User: How can an antibody grip a surface that mixes acidic side chains, hydrophobic patches and a glycine-rich loop with little but backbone to hold? The target is an archaeal PadR N-terminal domain-containing transcription regulator.

Target sequence: MDNLSIKILKHLKKHENEDTYQIIVDLGFSAKTGGKIRYRLRKLEVEKYIKKSGKLSGGYGKSKRFFIWNITQKGRNILKK

Starting Fv: VH: QVQLVQSGAEVKKPGSSVKVSCKASGGDFSNRVISWVRQAPGQGLEWMGSILPVFGDTNYAQKFQGRVTITADESTSTAYMELSSLRSEDTAVYYCARVRTFAMAHWGQGTLVTVSS VL: DIQMTQSPSSVSASVGDRVTITCRASQGIDLGLNWYQQKPGKAPKLLIYAANFLQSGVPSRFSGSGSGTDFTLTISSLQPEDFATYYCQQIKLPPTFGQGTKVEIK

The two are predicted to dock like this:
């Protein structure tokens, strides 16, 4: 598991019901460079470390859709190692 | 714990400007959207604009475009809202609020601005 | 702009009552709706975000439901401290608020 994935999981362990935009900004990325975060979120979801809890659009004046994310028990377990 | 402390009440004449400050503590300032919302006496809530301090990104309500300027100073964790060409209908309590998950989760105490001749 | 219409404008209720406030958006807003409580002379306080998520520190008697255009705030058993004005707010640009619902003691 790479360093960025661990940062995302630690962030979601601390912050329930967190949206994609806030994750991008909190980890030091911009809207232009946030593609790394979006790609990693998809991979973590496919591997069942995180799950979507909702969808928001139009927030912060952005047209892109932003999912609400939560860490799963599998995600919490991998952080214990 | 996040705290937002605003500058004190002001009495202004029509045609002048006002600049309200909003100092944040107890949380990350630069990475959170700060919104400004006003409330005229006995009235509801009206969004004026917002800033994301780390990038200086602003959005303004069309009603206030050209009269409102929102800025942030990361070194002091302080946001500012300046409203120019004041009129009597600008008499209101002005709030700053810190946004998380698209919600105004933490609010300043409010600043009463009274515009009278 | 998206217009938010709350109903009722006011409600007179007793301690222990179930209170329901509705909010309708002029167009679809998905789950992008927040609820605030405001007491006289105080700043608003966030209760519910993203239609149905309870803000930390808010009592569980508050709940939100709905999606799209129709949303509801429910207070399951009204307490003395719940007499206030309640606002819904949608998150799209520009954010807009409902006109408010005043909950008064009967």
């Amino acid at each position: 598991m790479d360093n960025l994935s661990i940062k995302i999981l630690k962030h979601l362990k601390k912050h329930e019901n967190e949206d994609t935009y806030q994750i991008i900004v909190d980890l030091g990325f911009s809207a232009k460079t946030g593609g790394k975060i979006r790609y990693r979120l998809r991979k973590l979801e496919v591997e069942k470390y995180i799950k979507k809890s909702g969808k928001l659009s139009g927030g912060y004046g952005k047209s892109k859709r932003f999912f609400i994310w939560n860490i799963t028990q599998k995600g919490r377990n991998i952080l214990k190692k | 714990q996040v705290q937002l402390v605003q500058s004190g009440a002001e009495v202004k004449k029509p045609g002048s400007s006002v600049k309200v400050s909003c100092k944040a503590s107890g949380g990350d300032f630069s990475n959170r959207v700060i919104s400004w919302v006003r409330q005229a006496p006995g009235q509801g809530l009206e969004w004026m604009g917002s800033i994301l301090p780390v990038f200086g990104d602003t959005n303004y309500a069309q009603k206030f475009q050209g009269r409102v300027t929102i800025t942030a100073d990361e070194s002091t964790s302080t946001a500012y809202m300046e409203l120019s060409s004041l009129r009597s209908e600008d008499t209101a309590v002005y709030y700053c609020a810190r946004v998380r998950t698209f919600a105004m989760a933490h609010w300043g105490q409010g600043t009463l601005v009274t515009v009278s001749s | 702009d998206i217009q938010m219409t709350q109903s009722p404008s006011s409600v007179s209720a007793s301690v222990g009552d179930r209170v329901t406030i509705t909010c309708r958006a002029s167009q679809g807003i998905d789950l992008g709706l927040n609820w605030y409580q405001q007491k006289p002379g105080k700043a608003p306080k966030l209760l519910i975000y993203a239609a149905n998520f309870l803000q930390s520190g808010v009592p569980s008697r508050f709940s939100g439901s709905g999606s799209g255009t129709d949303f509801t705030l429910t207070i399951s058993s009204l307490q003395p401290e719940d007499f206030a004005t309640y606002y819904c707010q949608q998150i799209k640009l520009p954010p807009t608020f409902g006109q408010g619902t005043k909950v008064e003691i009967k």

Reply: The starting design sets arginines against E18 and D26, hydrophobic groups against V25, L56 and Y60, and hydrogen-bonding groups against N17 and S57. These are target residues. Binder residues carry H: or L: for the heavy or light chain, each numbered sequentially. All structures and binding effects here are computed and may be mistaken.

User: What does L:A50Y in CDR-L2 do?

Reply: It ranks about level with the parent sequence and is not kept. Alanine only grazes L56 and I68, whereas tyrosine lies against both, reaches G54 and K55, and hydrogen-bonds to the K55 backbone. There is evidently room for a ring, but the contacts do not explain why it brings no gain.

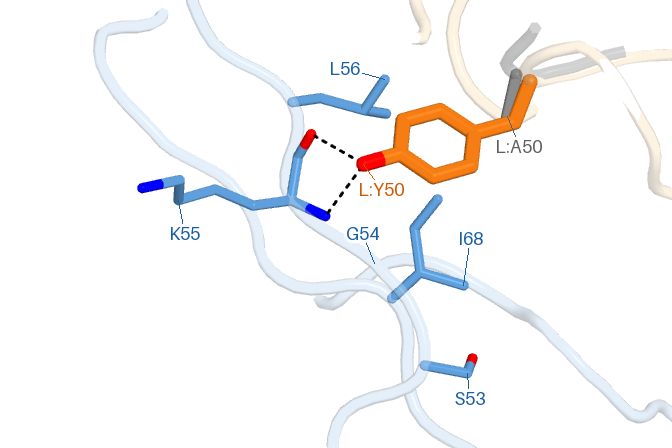
L:A50Y beside the target's G54, K55, L56 and I68, with the old side chain gray, the new one orange and target residues blue. Throughout, dashed lines are the polar contacts of just the one model drawn; the text follows the consensus of the predictions, so the two can differ.

User: And H:R100Y + H:F102W + L:L31F + L:L93Y?

Reply: This mutant ranks far worse, and its placement on the target is uncertain. In CDR-H3, tyrosine cannot reproduce the salt bridges from H:R100 to E18 and D26, and tryptophan may crowd the space H:F102 fills among D19, L56, G59, Y60 and F66. No single substitution can be blamed.

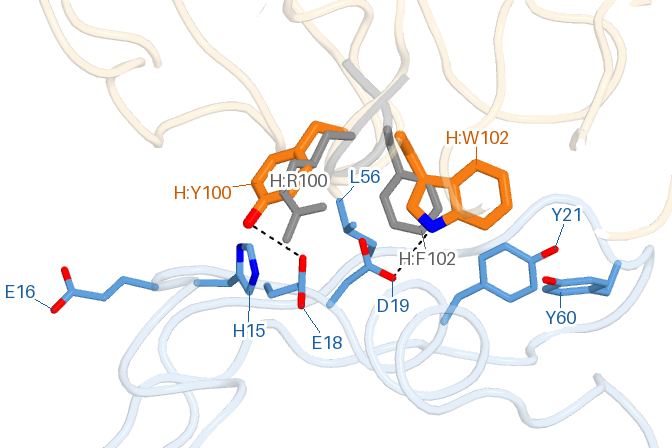
H:R100Y + H:F102W with the target's E18, D19, L56 and Y60.

User: How does H:R32G + H:F102I + L:L31Y + L:Y49F fare?

Reply: It is a much poorer predicted binder, with no dependable complex to inspect. Glycine removes the CDR-H1 arginine that pairs with D26, isoleucine replaces the flat ring at H:102, and L:F49 lacks the hydroxyl that can hydrogen-bond to N17. Any of these might contribute.

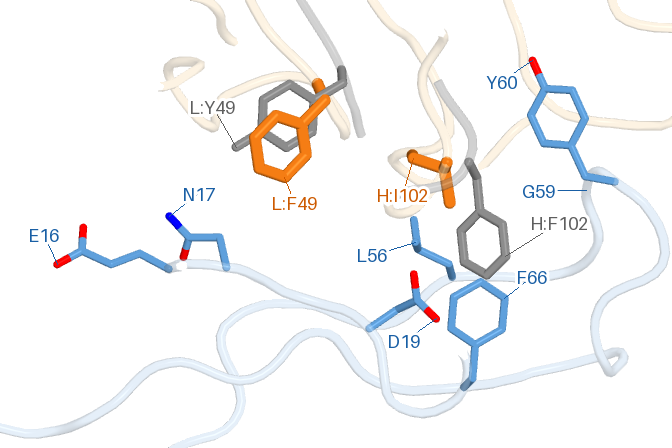
H:F102I + L:Y49F with the target's N17, D19, L56 and F66.

User: What about H:R100Y + H:F102R + L:F53L + L:K92Q?

Reply: It comes out far behind in the prediction, and the binding geometry is unresolved. Arginine at H:102 might seem to suit D19, but it puts a charge where a ring meets the hydrophobic L56 and F66. The H:R100 salt bridges are also forfeited, so the cause is ambiguous.

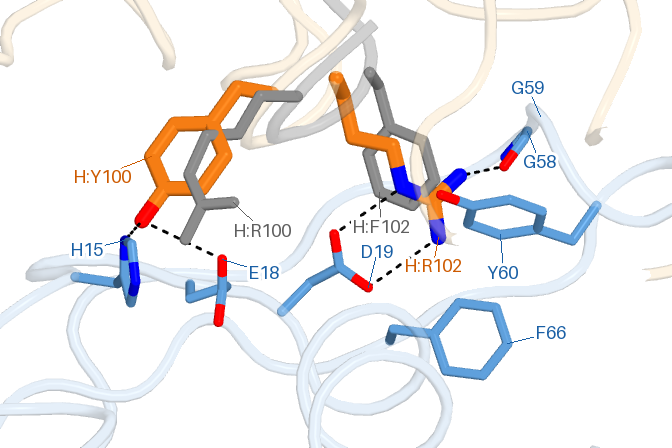
H:R100Y + H:F102R with the target's E18, D19, Y60 and F66.

User: What happens with H:R100N + L:D30S + L:F53I + L:L93E?

Reply: The set is predicted to weaken binding greatly and yields no trustworthy arrangement. Asparagine is short and neutral, a poor stand-in for arginine between E18 and D26. The other substitutions alter the binder's contacts with S57, N17, I68 and G61, so they may share the cost.

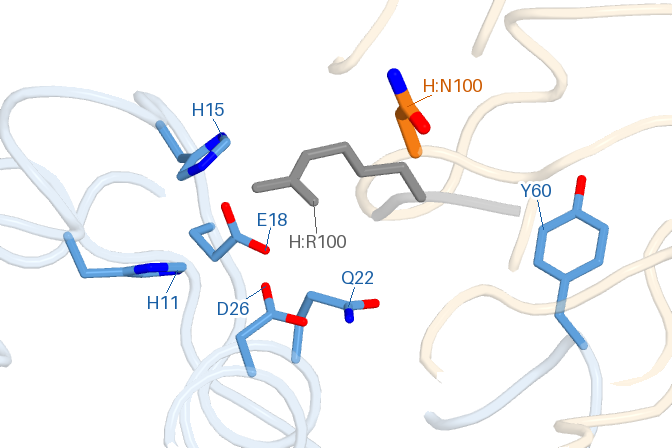
H:R100N with the target's E18, Q22 and D26.

User: And L:Y49K, in the framework?

Reply: It ranks worse. Tyrosine both rests against N17 and hydrogen-bonds to it, while the lysine mutant cannot be placed reliably. A flexible, charged chain probably makes a poorer support for that amide than a rigid ring, even with acidic E16 and E18 nearby.

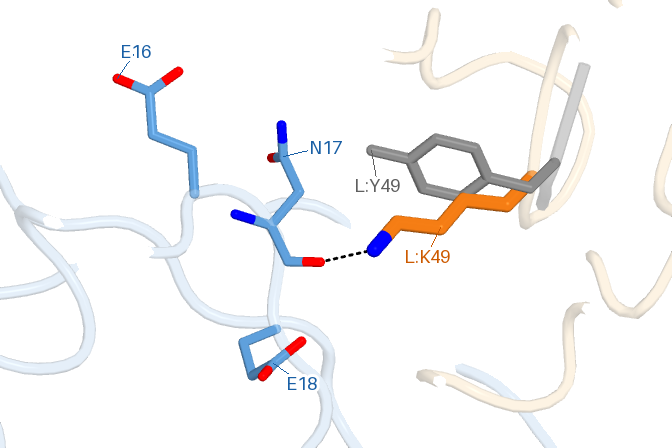
L:Y49K with the target's E16, N17 and E18.

User: What is the prediction for L:G32W + L:Y49M + L:F53W + L:I91Y?

Reply: The combination is predicted to be damaging, and its docking is unclear. Methionine gives up the tyrosine's hydrogen bond to N17. Large rings at L:32 and L:91, both beside L56, could also overfill that part of the interface.

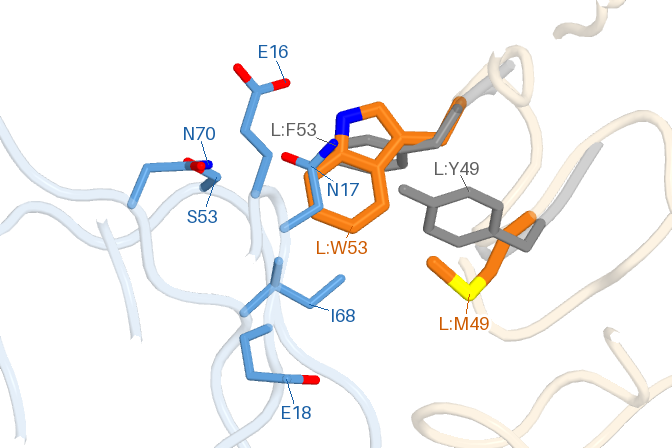
L:Y49M + L:F53W, overlaid on the parent complex, with the target's N17, S53 and I68.

User: What does H:F55W in CDR-H2 do?

Reply: It is predicted to strengthen binding and becomes the parent sequence. Phenylalanine touches S30, whereas the larger indole also spreads over Y21, V25 and A31. Covering this largely hydrophobic helical patch is the likely benefit. Elsewhere, H:F102 gains contact with Y21, and L:L31 with G54.

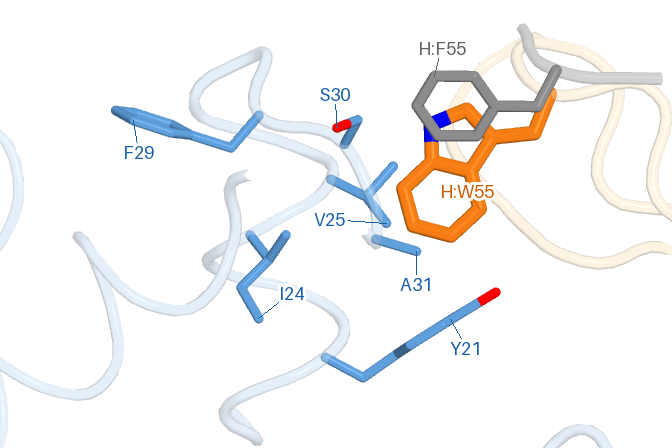
H:F55W with the target's Y21, V25, S30 and A31.

User: How about L:F53K in CDR-L2?

Reply: It ranks far worse, with no reliable placement. Phenylalanine lies against N17, S53 and I68. In these surroundings, lysine apparently fails to make up for the lost ring.

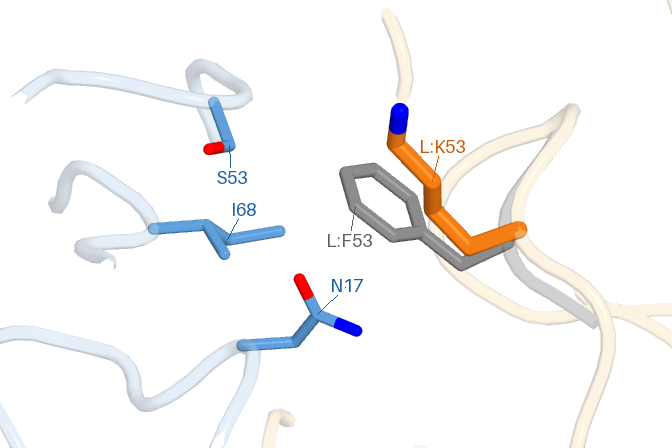
L:F53K, overlaid on the parent complex, with the target's N17, S53 and I68.

User: And H:N31R + H:L52G + L:F53N + L:I91D?

Reply: This mutant falls far behind in the prediction, and how it would sit is unknown. Glycine strips away the leucine that covers V25, another V25 neighbor changes at H:31, and the L:F53 ring is gone. Aspartate at L:91 brings a charge beside L56, which could be costly to bury.

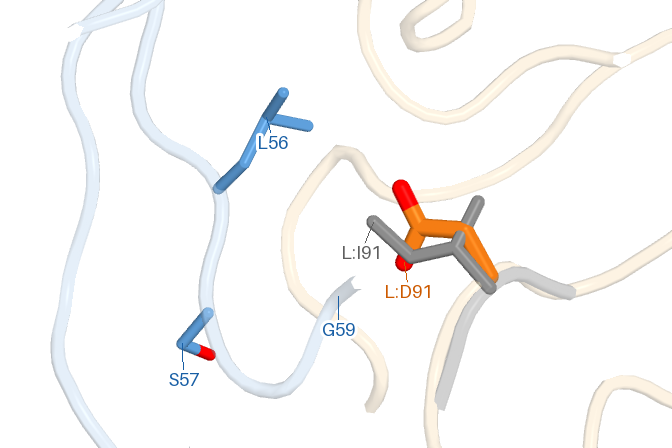
L:I91D, overlaid on the parent complex, with the target's L56, S57 and G59.

User: What about L:L93F in CDR-L3?

Reply: It is a better predicted binder and takes over as the parent sequence. Leucine meets G61, while phenylalanine keeps that contact and adds Y60. A flat ring plausibly suits this loop, where glycine leaves the backbone exposed and tyrosine offers an aromatic partner.

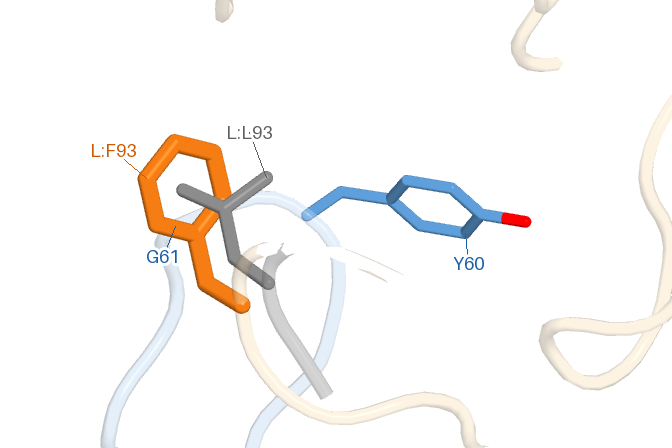
L:L93F with the target's Y60 and G61.

User: How does the neighboring L:K92A fare?

Reply: It is predicted to weaken binding. In the parent sequence, lysine lies along S57, but alanine only brushes S57, G58 and G59. No salt bridge is involved, so the loss may come from reduced surface contact.

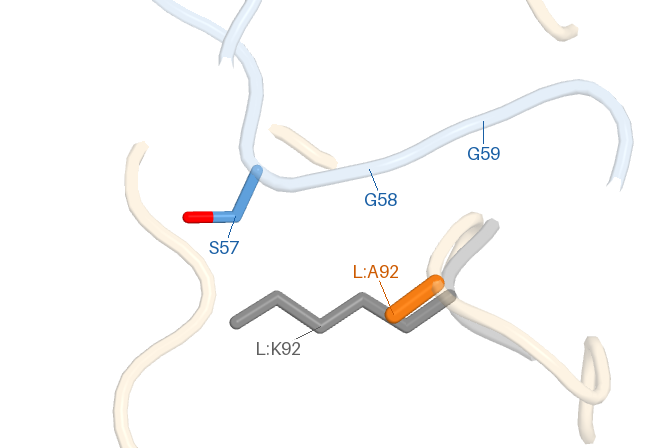
L:K92A with the target's S57, G58 and G59.

User: What does L:F53K do now that L:F93 is present?

Reply: It again ranks far worse. Lysine trades the ring's contacts with N17, S53 and I68 for a salt bridge to E16, and the antibody shifts. H:N31 loses its backbone hydrogen bond to Q22, and H:L52 leaves V25. The new ion pair and fresh heavy-chain contacts seem not to repay these losses.

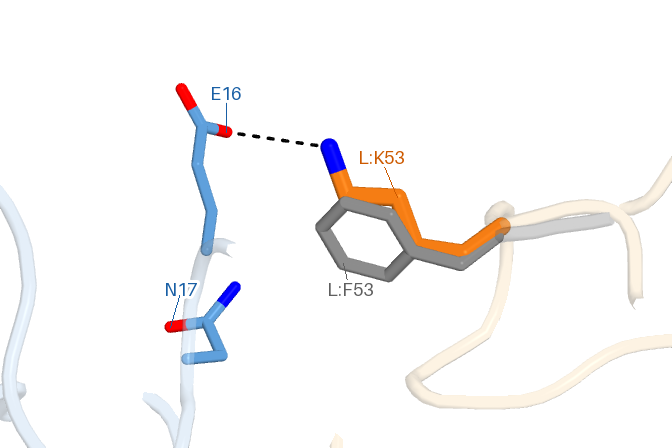
L:F53K with the target's E16 and N17, the parent overlaid on the mutant's pose.

User: And L:L31Q + L:F53K + L:I91V + L:K92A?

Reply: Together they come out ahead in the prediction, giving a new parent sequence. In CDR-L1, L:Q31 keeps leucine's contact with G54 and adds hydrogen bonds to the K55 backbone, including one from its own main chain. L:K53 now stays against N17 and I68 and hydrogen-bonds to the S53 backbone. L:V91 and L:A92 barely reach the target, giving up contact with L56 and S57 respectively.

L:F53K and L:K92A each rank worse alone, so context matters. Bonding to the strand's backbone may explain the gain, but no individual substitution can take the credit.

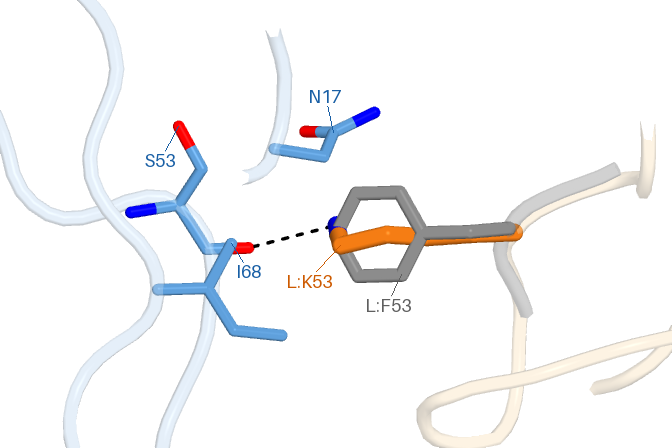
L:F53K with the target's N17, S53 and I68.

User: What follows from H:V99S + H:T101Y + H:F102M + L:P94M?

Reply: They are predicted to be severely damaging. H:Y101 hydrogen-bonds to E18 but abandons threonine's contact with I68. H:M102 touches Y60 instead of D19, Y21, L56 and F66, while H:S99 and L:M94 offer little. The antibody moves, breaking the L:D30 hydrogen bond to S57 and the main-chain bond between L:Q31 and K55. Remodelling CDR-H3 may thus unseat the light chain too.

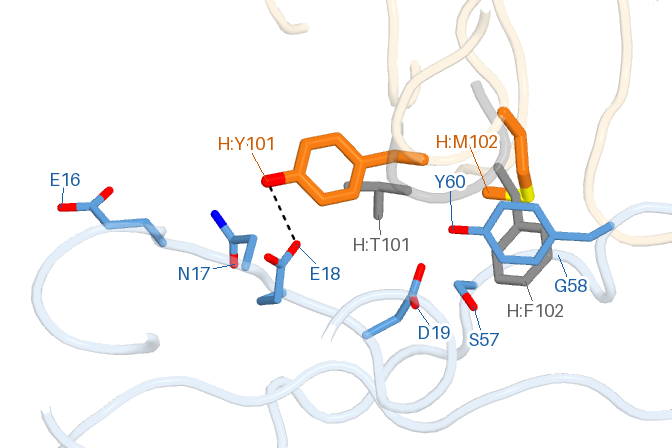
H:T101Y + H:F102M with the target's E18, D19 and Y60.

User: What about L:I29V in CDR-L1?

Reply: It is predicted to be tolerated, with no clear gain, so the parent sequence stays. Either residue hydrogen-bonds to S57 through its backbone, which probably makes the shorter side chain unimportant. L:F93 gains a main-chain bond to G58, while L:D30 loses its bond to S57.

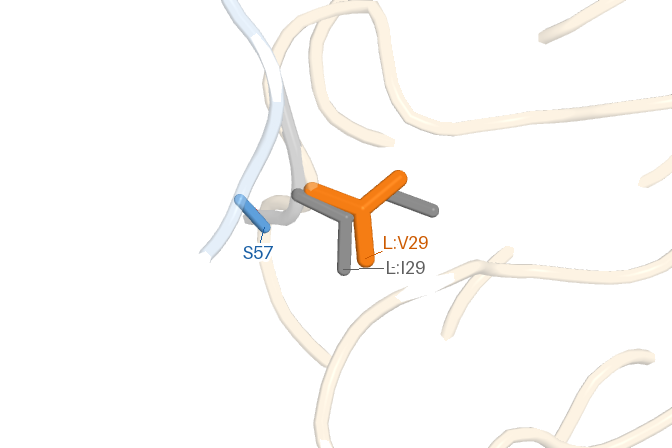
L:I29V with the target's S57.

User: Which design is best overall?

Reply: The one carrying H:F55W + L:L31Q + L:F53K + L:I91V + L:K92A + L:L93F. It ranks far better than the start, and its interface is predicted with confidence.

Final Fv: VH: QVQLVQSGAEVKKPGSSVKVSCKASGGDFSNRVISWVRQAPGQGLEWMGSILPVWGDTNYAQKFQGRVTITADESTSTAYMELSSLRSEDTAVYYCARVRTFAMAHWGQGTLVTVSS VL: DIQMTQSPSSVSASVGDRVTITCRASQGIDQGLNWYQQKPGKAPKLLIYAANKLQSGVPSRFSGSGSGTDFTLTISSLQPEDFATYYCQQVAFPPTFGQGTKVEIK

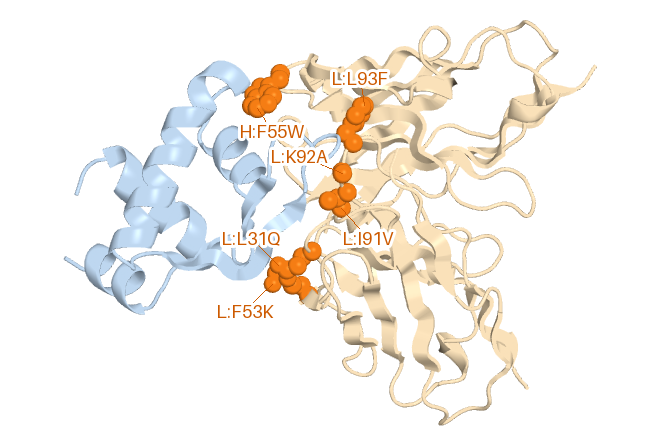
The final complex, with the target pale blue, the binder pale orange and the substituted side chains as orange spheres.

User: So what does this target want from a binder?

Reply: The predictions favor broad aromatic contact: tryptophan at H:55 over Y21, V25 and A31, and phenylalanine at L:93 against Y60. They also favor tyrosine over lysine at L:49, beside N17. Each of these is supported by a single substitution.

The rest of the modelled interface has H:F102 among D19, Y21, L56 and F66, with H:R100 paired to E18, H:R32 to D26 and L:D30 to R65. Polar groups at L:31 and L:53 bond to the backbone of K55 and S53. These preferences are less certain, since their support comes from combined substitutions.

The predictions argue against sets that replace H:R100 or H:F102, and against introducing L:K53 or L:A92 alone. Added bulk at L:50 brings no predicted gain, and a new salt bridge appears to be a poor trade when the surrounding contacts are lost.